# Designing a nanobody against a bacterial RNase H domain

The target was a bacterial RNase H type-1 domain-containing protein.

Target sequence: MASTSDGPPTEEVVLYVDGAARGNPGKAGIGVVLRDKRDKVIEEAGQYIGETTNNVAEYRALLEGLKRSLARGVKRVEIFSDSELMVRQINGKYRVKSQSLLHLYMEAMKLLSSLTHWKIAHIPRERNSRADALANMAIDARKGIGARE

Starting nanobody, numbered sequentially along the chain: QVQLVESGGGLVQAGGSLRLSCAASRRPDGNYTMAWFRQAPGKEREFVAKIMLFIDLPTYGDSVKGRFTISRDKGKNTVYLQMDSLKPEDTAVYYCAAASGFTGGLEPSDFDYWGQGTQVTVSS

The two are predicted to dock like this:
Amino acid sequence: MASTSDGPPTEEVVLYVDGAARGNPGKAGIGVVLRDKRDKVIEEAGQYIGETTNNVAEYRALLEGLKRSLARGVKRVEIFSDSELMVRQINGKYRVKSQSLLHLYMEAMKLLSSLTHWKIAHIPRERNSRADALANMAIDARKGIGARE
Amino acid sequence: QVQLVESGGGLVQAGGSLRLSCAASRRPDGNYTMAWFRQAPGKEREFVAKIMLFIDLPTYGDSVKGRFTISRDKGKNTVYLQMDSLKPEDTAVYYCAAASGFTGGLEPSDFDYWGQGTQVTVSS
Repeated sequence: MASTSDGPPTEEVVLYVDGAARGNPGKAGIGVVLRDKRDKVIEEAGQYIGETTNNVAEYRALLEGLKRSLARGVKRVEIFSDSELMVRQINGKYRVKSQSLLHLYMEAMKLLSSLTHWKIAHIPRERNSRADALANMAIDARKGIGARE
Repeated sequence: QVQLVESGGGLVQAGGSLRLSCAASRRPDGNYTMAWFRQAPGKEREFVAKIMLFIDLPTYGDSVKGRFTISRDKGKNTVYLQMDSLKPEDTAVYYCAAASGFTGGLEPSDFDYWGQGTQVTVSS
């Protein structure tokens, strides 16, 4: 048998993350969407995270997505974010200057280092619409939003 | 251009230890990643370990996790691979590699610069 009828291995995911804040700082939420390589949603969640800045929300979204991926035994992750700053910082192209971001950055890098493969790339906001919706729904509801498959 | 020179290879008994060094001729501008790969006869190059320099975060291949440690000399452009509890299946040519920036990949194609390799032989 060259392949299974169940589709691609579950050990690989495509992760979409978004942090949203209403004000900078302001009421903030995060959204995460885990998809398999066939673009099927395997998990999604939104979470209200209190008041914080846009950049902190973006990093917290990444951390949540990575934690959920690792909890599933995922070993390979392709990550999409509409935060150009975070993407460049994670790729080692920008220095993290902010004290408030430094510990989040280091935690993210530690989680990434436990994977056998990771890639992070910037995408336009319109291509990140589901993660954005989850983040905003969580802000509006002031609680967690989620579905598992 | 970055040139990588490995040293420290040799013959060692099973259960023994060996420390490899990789000296880089110059530091690339910005952050970078250094790695060790190995190639046993008749096999493809296998990822062993990498370290994202200046944040000093290592990643290990499953077959060496817990036995090998990658580290750097903060005062030199040098990376080390401490190999403990060596097994005959660790016998291979060990190559040092480097890439600009931080890479999440573990494939040879993810690295831009390569050394010539150093032989490690573990006898039973």

All structures and binding effects described here came from computation rather than measurement.

## The target helix and the binder loops around it

Trial 1 made the replacement I55V in the binder's CDR2, which was computed to be favorable. I55 had rested on M106 and M109 of a target helix, whereas V55 lay against Y105 and M106. The neighboring binder residue F54 also gained contact with Y105, although binder M52 lost its contact with target W118. Valine keeps the branched, nonpolar character of isoleucine with one carbon fewer, which may have let the loop settle closer to the tyrosine. The V55 design became the current lead.

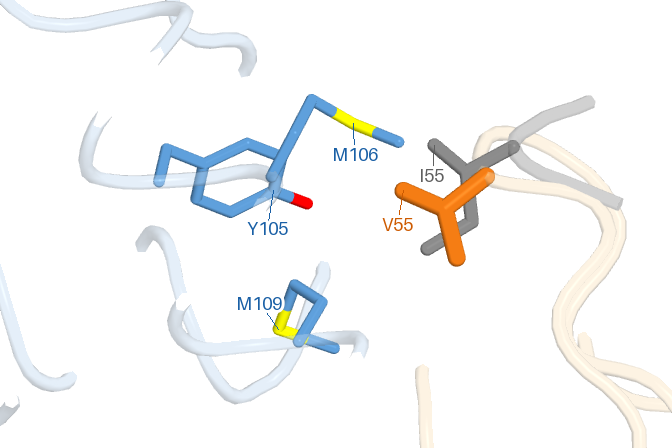
Binder replacement I55V, with the old side chain in gray, the new one in orange, and target Y105, M106 and M109 in blue. Here and below, any dashes link polar atoms that lie close in one sampled model; only those that persist from model to model count as bonds in the text.

Trial 2 combined N31S in CDR1 with L57A in CDR2, and the pair was predicted to be severely damaging. In the current lead, N31 had touched target G92 and hydrogen-bonded to its backbone, while L57 had lain along M109, K110 and S113 of the helix. With both side chains shortened, the nanobody could no longer be placed reliably on the target. Alanine would cover much less of the helix than leucine, but the loss could not be assigned to either replacement alone. Neither was kept.

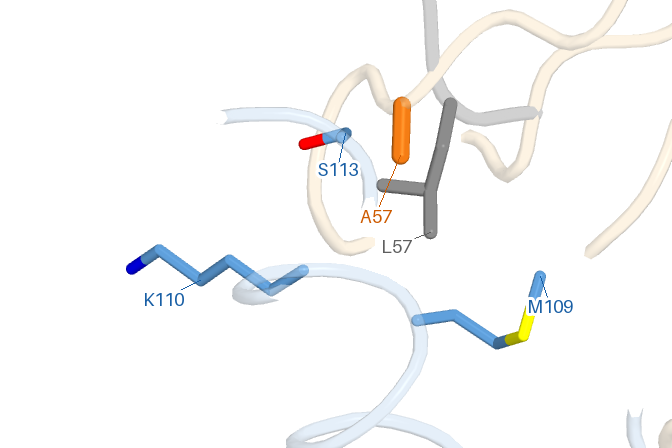
Binder replacement L57A beside target M109, K110 and S113.

Trial 3 paired N31T with G104S in CDR3, a combination computed to be strongly unfavorable. Again no reliable model of the complex emerged. Besides altering the residue that bonded to target G92, this trial added a side chain at G104, whose backbone had been hydrogen-bonded to that of W118 in a target strand. Such pairing requires the main chains to approach closely, so crowding was one possible cause. Both replacements were discarded.

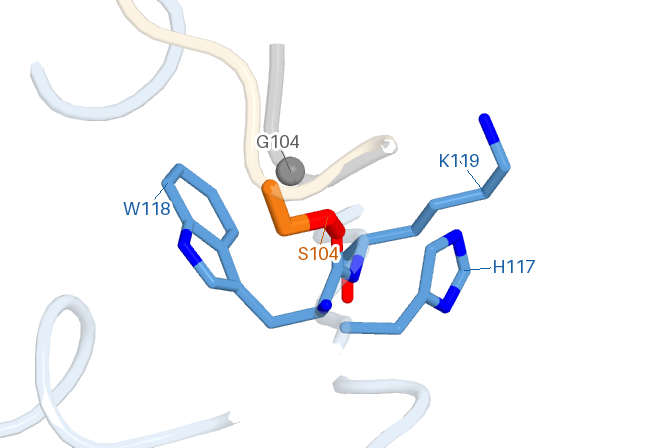
Binder replacement G104S near target H117, W118 and K119.

## CDR3 between the N91 region and the W118 strand

In trial 4, the CDR3 replacement F102H was predicted to be advantageous. F102 had formed a main-chain hydrogen bond with target N91 and had packed against N91, G92 and M109. H102 preserved all of this, added a hydrogen bond to the backbone of target I90, and reached W118. Elsewhere, binder F54 gained contact with target R95, and binder N31 drew back from G92.

Histidine offers a flat ring, as phenylalanine does, but its ring nitrogens can also form hydrogen bonds. That probably suited a site where nonpolar side chains lie beside the exposed backbone at the end of a helix. H102 was carried into the current lead.

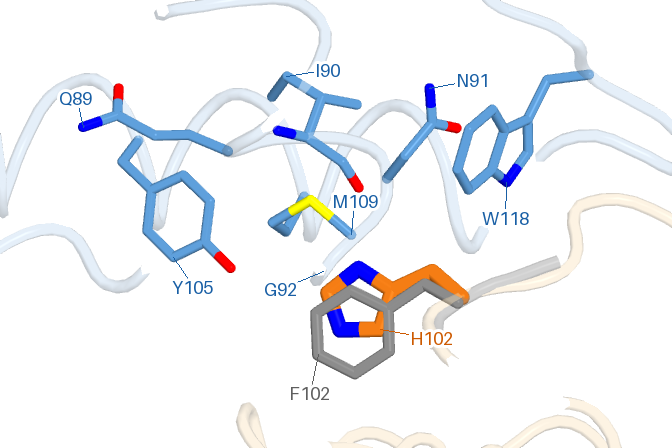
Binder replacement F102H among target I90, N91, G92, M109 and W118.

Trial 5 tested G104A alone, and it was computed to be highly unfavorable. Where glycine had paired with the backbone of target W118, alanine left no dependable bound arrangement. An added methyl group was therefore enough to disrupt the model. The position may have lacked room for a side chain, or the loop may have needed a backbone conformation that only glycine adopts easily. Either explanation also fitted the serine of trial 3. G104 was retained.

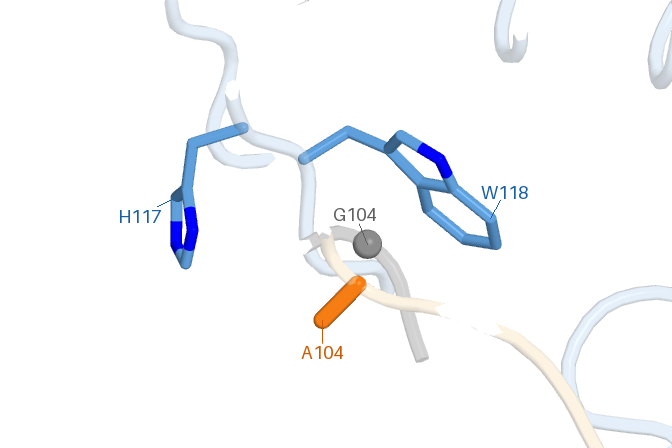
Binder replacement G104A beside target H117 and W118.

Trial 6 introduced S100G and T103R together in CDR3, with an effect predicted to be very damaging. S100 had only grazed target K93, and T103 had only grazed W118. G100 made no persistent contact, R103 lay against target K119, and the nanobody shifted on the target.

In the new position, binder M52 and L57 gained contact with target S113, and binder L106 formed a main-chain hydrogen bond with T116. However, L57 left target M109, and H102 lost its hydrogen bonds to I90 and N91. The shift appeared to trade central interactions for peripheral ones, though which replacement drove it was unresolved. The current lead was unchanged.

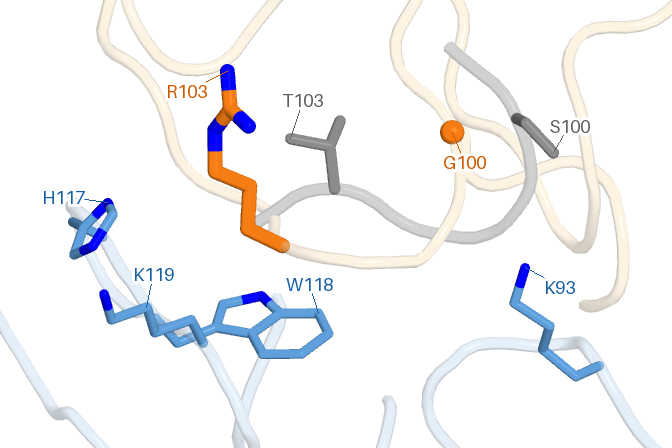
Binder replacements S100G and T103R with target K93, H117, W118 and K119.

Trial 7 brought a replacement computed to be favorable, L106R in the binder's CDR3. Leucine had packed against T116 in a target loop, while arginine made only glancing contacts with S113, L115 and T116. These contacts did not explain the gain. A long, charged side chain might simply have suited this partly polar edge better than leucine did. R106 joined the current lead.

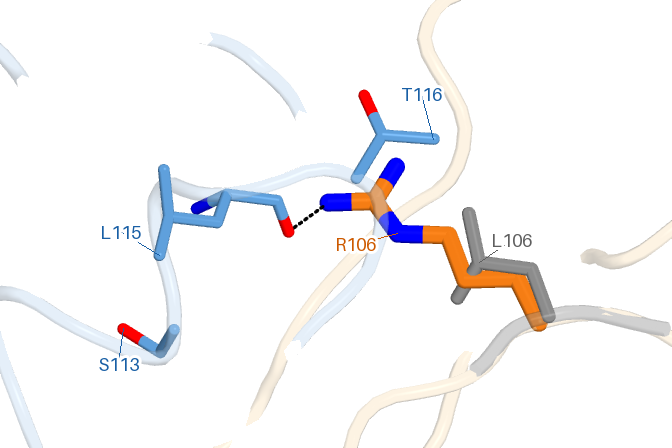
Binder replacement L106R near target S113, L115 and T116.

## CDR2 along the helix and the edges of the site

In trial 8, T59V in CDR2 was predicted to be tolerated, with essentially no change. T59 had hydrogen-bonded to the backbone of target S113 in the starting design but by now only brushed that residue. Valine, which has a similar shape and no hydroxyl, packed against S113. The closer contact brought no evident benefit, and T59 stayed.

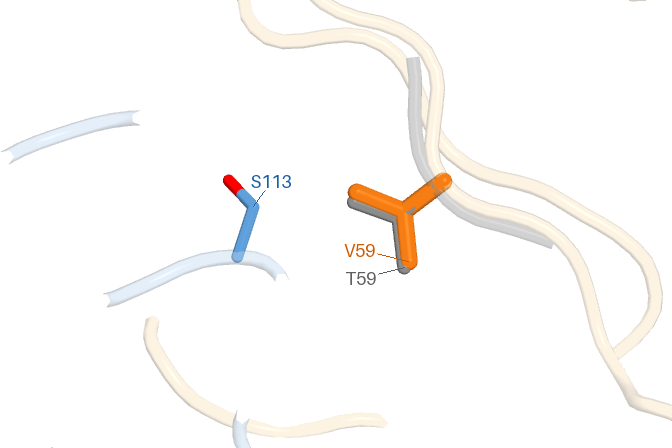
Binder replacement T59V beside target S113.

Trial 9 made two CDR2 replacements, F54E and T59S, which together were computed to be favorable. F54 had leaned on target R95, whereas E54 formed a hydrogen bond with target Y105. S59, like the threonine before it, made only slight contact with S113. A carboxylate is a good partner for a tyrosine hydroxyl, so the new bond was a plausible source of the gain, but neither replacement was tested alone.

Both were carried forward. In the model of this new lead, binder R106 also packed against target T116 and hydrogen-bonded to its backbone.

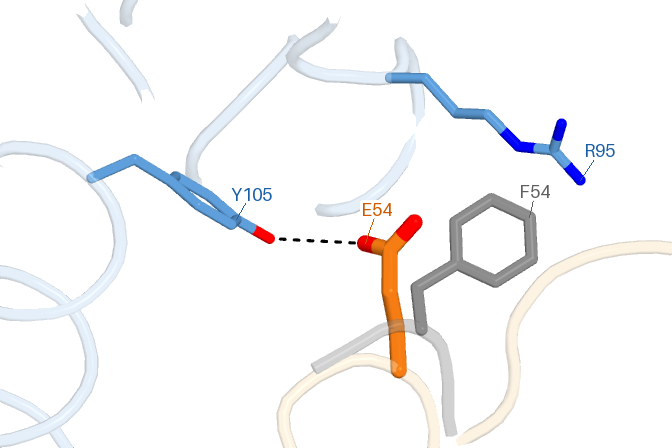
Binder replacement F54E with target R95 and Y105.

For trial 10, N31L was combined with V55I, and the result was predicted to be strongly damaging. L31 packed against target G92, which N31 had by then scarcely touched. I55 kept the contacts that valine had made with target M106 and M109 but lost the one with Y105, and binder R106 lost its hydrogen bond to T116. The outcome agreed with the preference for valine seen in trial 1, although L31 could also have contributed. N31 and V55 remained.

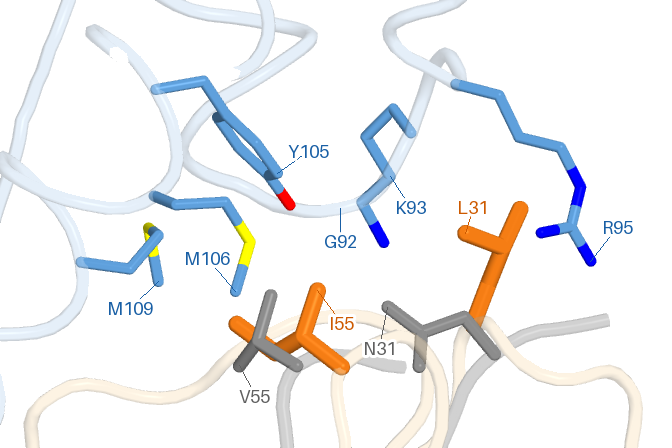
Binder replacements N31L and V55I with target G92, Y105, M106 and M109.

Trial 11 tested S100I in CDR3, which was computed to be neutral. Serine and isoleucine each made only marginal contact with target K93. The larger nonpolar side chain apparently found little surface to bury, and the current lead kept S100.

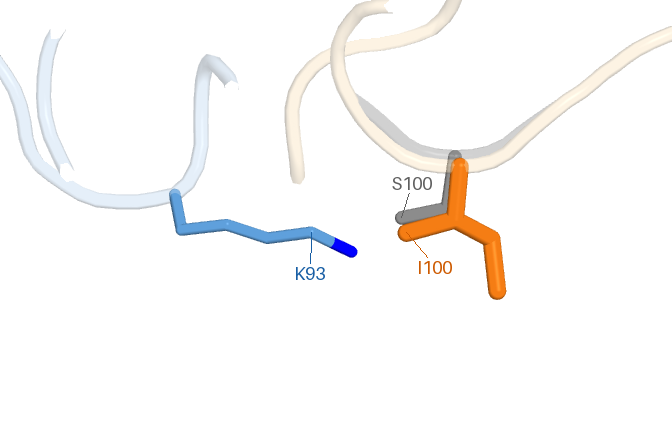
Binder replacement S100I near target K93.

Trial 12 joined L57P to R106K, a pairing predicted to be severely damaging. L57 had covered target M109, K110 and S113, and R106 had been bonded to the backbone of T116. The variant gave no trustworthy model of the complex. Proline restricts the backbone and lacks leucine's reach, while lysine keeps arginine's charge but not its broad hydrogen-bonding group. Either could have mattered, and neither was adopted.

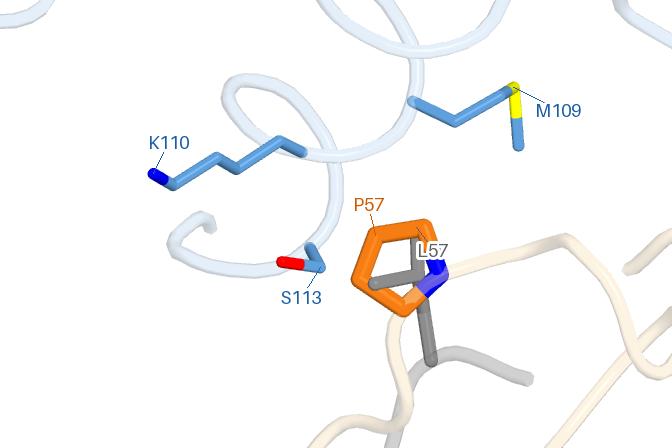
Binder replacement L57P beside target M109, K110 and S113.

## The surface around N91, G92 and M109

In trial 13, H102T was computed to be markedly unfavorable. In the current lead, H102 had hydrogen-bonded to the backbones of target I90 and G92, paired with the main chain of N91, and packed against N91, G92, M109 and W118. Threonine kept the I90 bond, the N91 pairing and the contacts with M109 and W118, and it added a further bond to the N91 backbone. It lost the G92 bond and the packing on N91 and G92.

Binder E54 also lost its bond to target Y105, while binder N31 and M52 gained contact with G92 and S113, respectively. Hydrogen bonding without the ring's shape seemed insufficient, and H102 was kept.

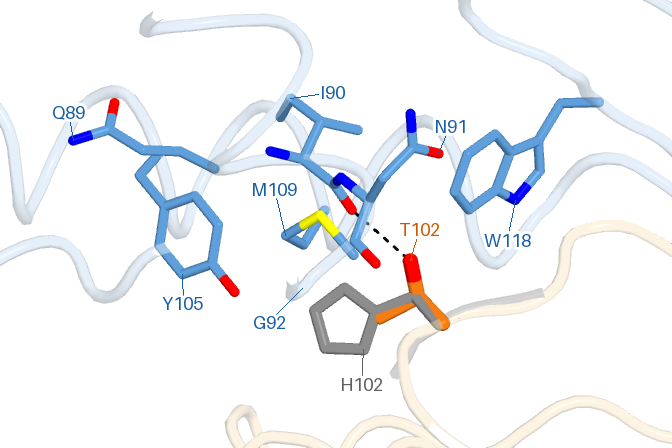
Binder replacement H102T among target I90, N91, G92, M109 and W118.

The CDR2 replacement M52L, in trial 14, was predicted to be tolerated. Methionine had packed against target M109, whereas leucine only skimmed M109 and S113. Binder V55 also lost contact with M109, and L57 with S113. That the design fared about the same despite this looser packing suggested some latitude at position 52. With no gain, M52 stayed.

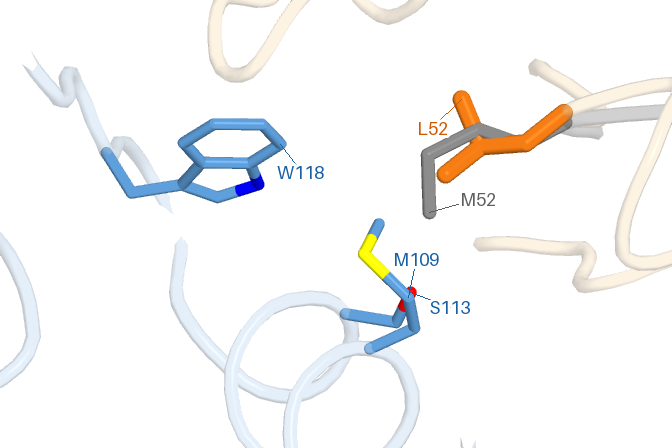
Binder replacement M52L near target M109, S113 and W118.

Trial 15 returned to position 102 with H102M, which was computed to be strongly unfavorable. Methionine maintained the main-chain bond with target N91 and packed against N91, M109 and W118, but it lost the hydrogen bonds to I90 and G92 and the packing on G92. As with threonine, binder N31 gained contact with G92 and E54 lost its bond to Y105. Nonpolar bulk apparently could not substitute for a polar ring, and the replacement was dropped.

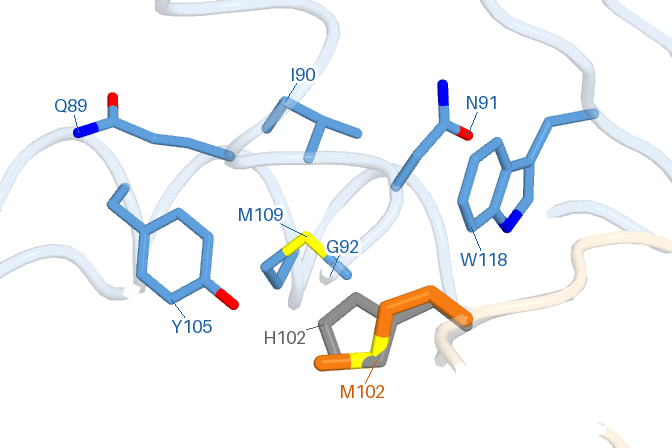
Binder replacement H102M among target I90, N91, G92, M109 and W118.

Trial 16 combined E54V with H102S and was predicted to be highly damaging. V54 could not form the glutamate's hydrogen bond and made only faint contact with target Y105. S102 retained the main-chain bond with N91 and contact with N91 and W118, but it no longer engaged I90, G92 or M109. Both positions lost interactions, so their shares of the damage could not be separated. The current lead stood.

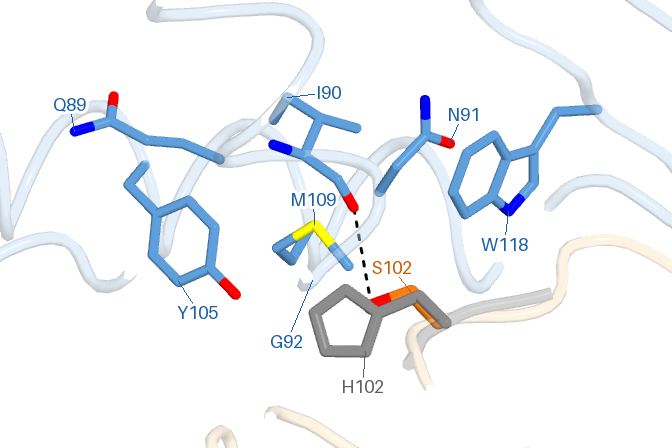
Binder replacement H102S among target I90, N91, G92, M109 and W118.

In trial 17, G101D in CDR3 was computed to be very unfavorable. G101 had lightly touched target N91, G92 and K93. Aspartate formed a salt bridge with K93, and binder N31 gained contact with G92, so the contacts did not account for the loss. Glycine may have allowed the loop shape that positioned H102, and an exposed salt bridge often contributes little. G101 was retained.

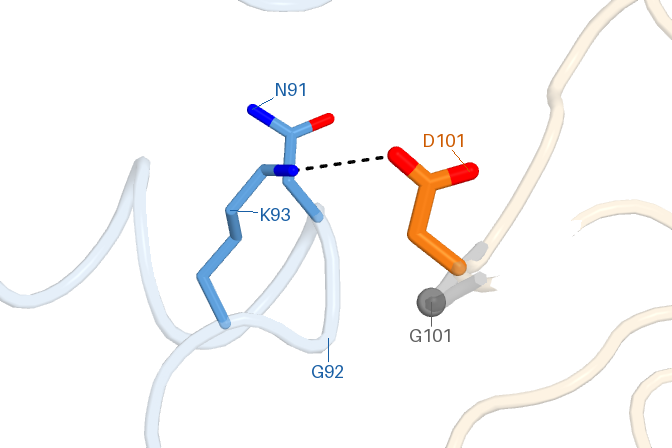
Binder replacement G101D beside target N91, G92 and K93.

## The complex as a whole

The best design overall was the lead established in trial 9, carrying F54E, I55V, T59S, F102H and L106R. It was predicted to be far more favorable than the starting nanobody, and its interface was modelled with confidence.

Final sequence: QVQLVESGGGLVQAGGSLRLSCAASRRPDGNYTMAWFRQAPGKEREFVAKIMLEVDLPSYGDSVKGRFTISRDKGKNTVYLQMDSLKPEDTAVYYCAAASGHTGGREPSDFDYWGQGTQVTVSS

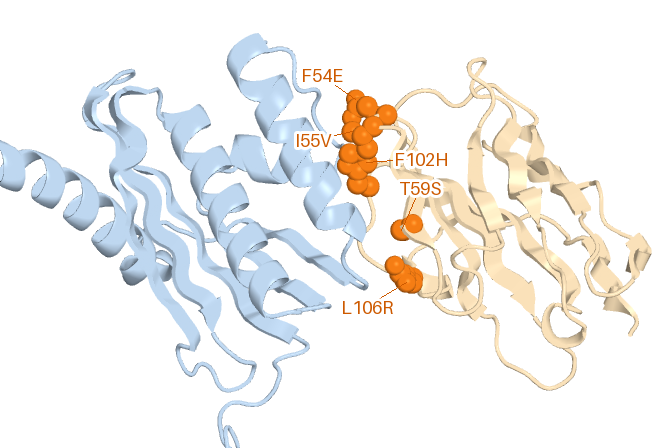
The whole final complex, with the target in pale blue, the binder in pale orange, and the side chains that differ from the start as orange spheres.

The predictions favored a binder that covered the target helix from Y105 to S113 with nonpolar CDR2 side chains. These were a compact valine at position 55, leucine at 57, and methionine at 52, where leucine was also tolerated. Glutamate at 54 supplied a polar partner for target Y105, although its benefit was seen only together with S59.

In CDR3, the predictions favored histidine at 102, whose ring both packed against M109 and W118 and hydrogen-bonded to the target backbone around N91. They also favored glycine at 104 for main-chain pairing with W118, glycine at 101, and arginine over leucine at 106, beside target T116. Binder positions 59 and 100 accepted nonpolar replacements without benefit.

The changes to avoid, by these predictions, were adding side chains at the two glycines and giving up the histidine ring. Replacements at binder positions 31, 57 and 103 also warranted caution, though they were tested only in pairs. A new contact, even a salt bridge, did not by itself improve predicted binding.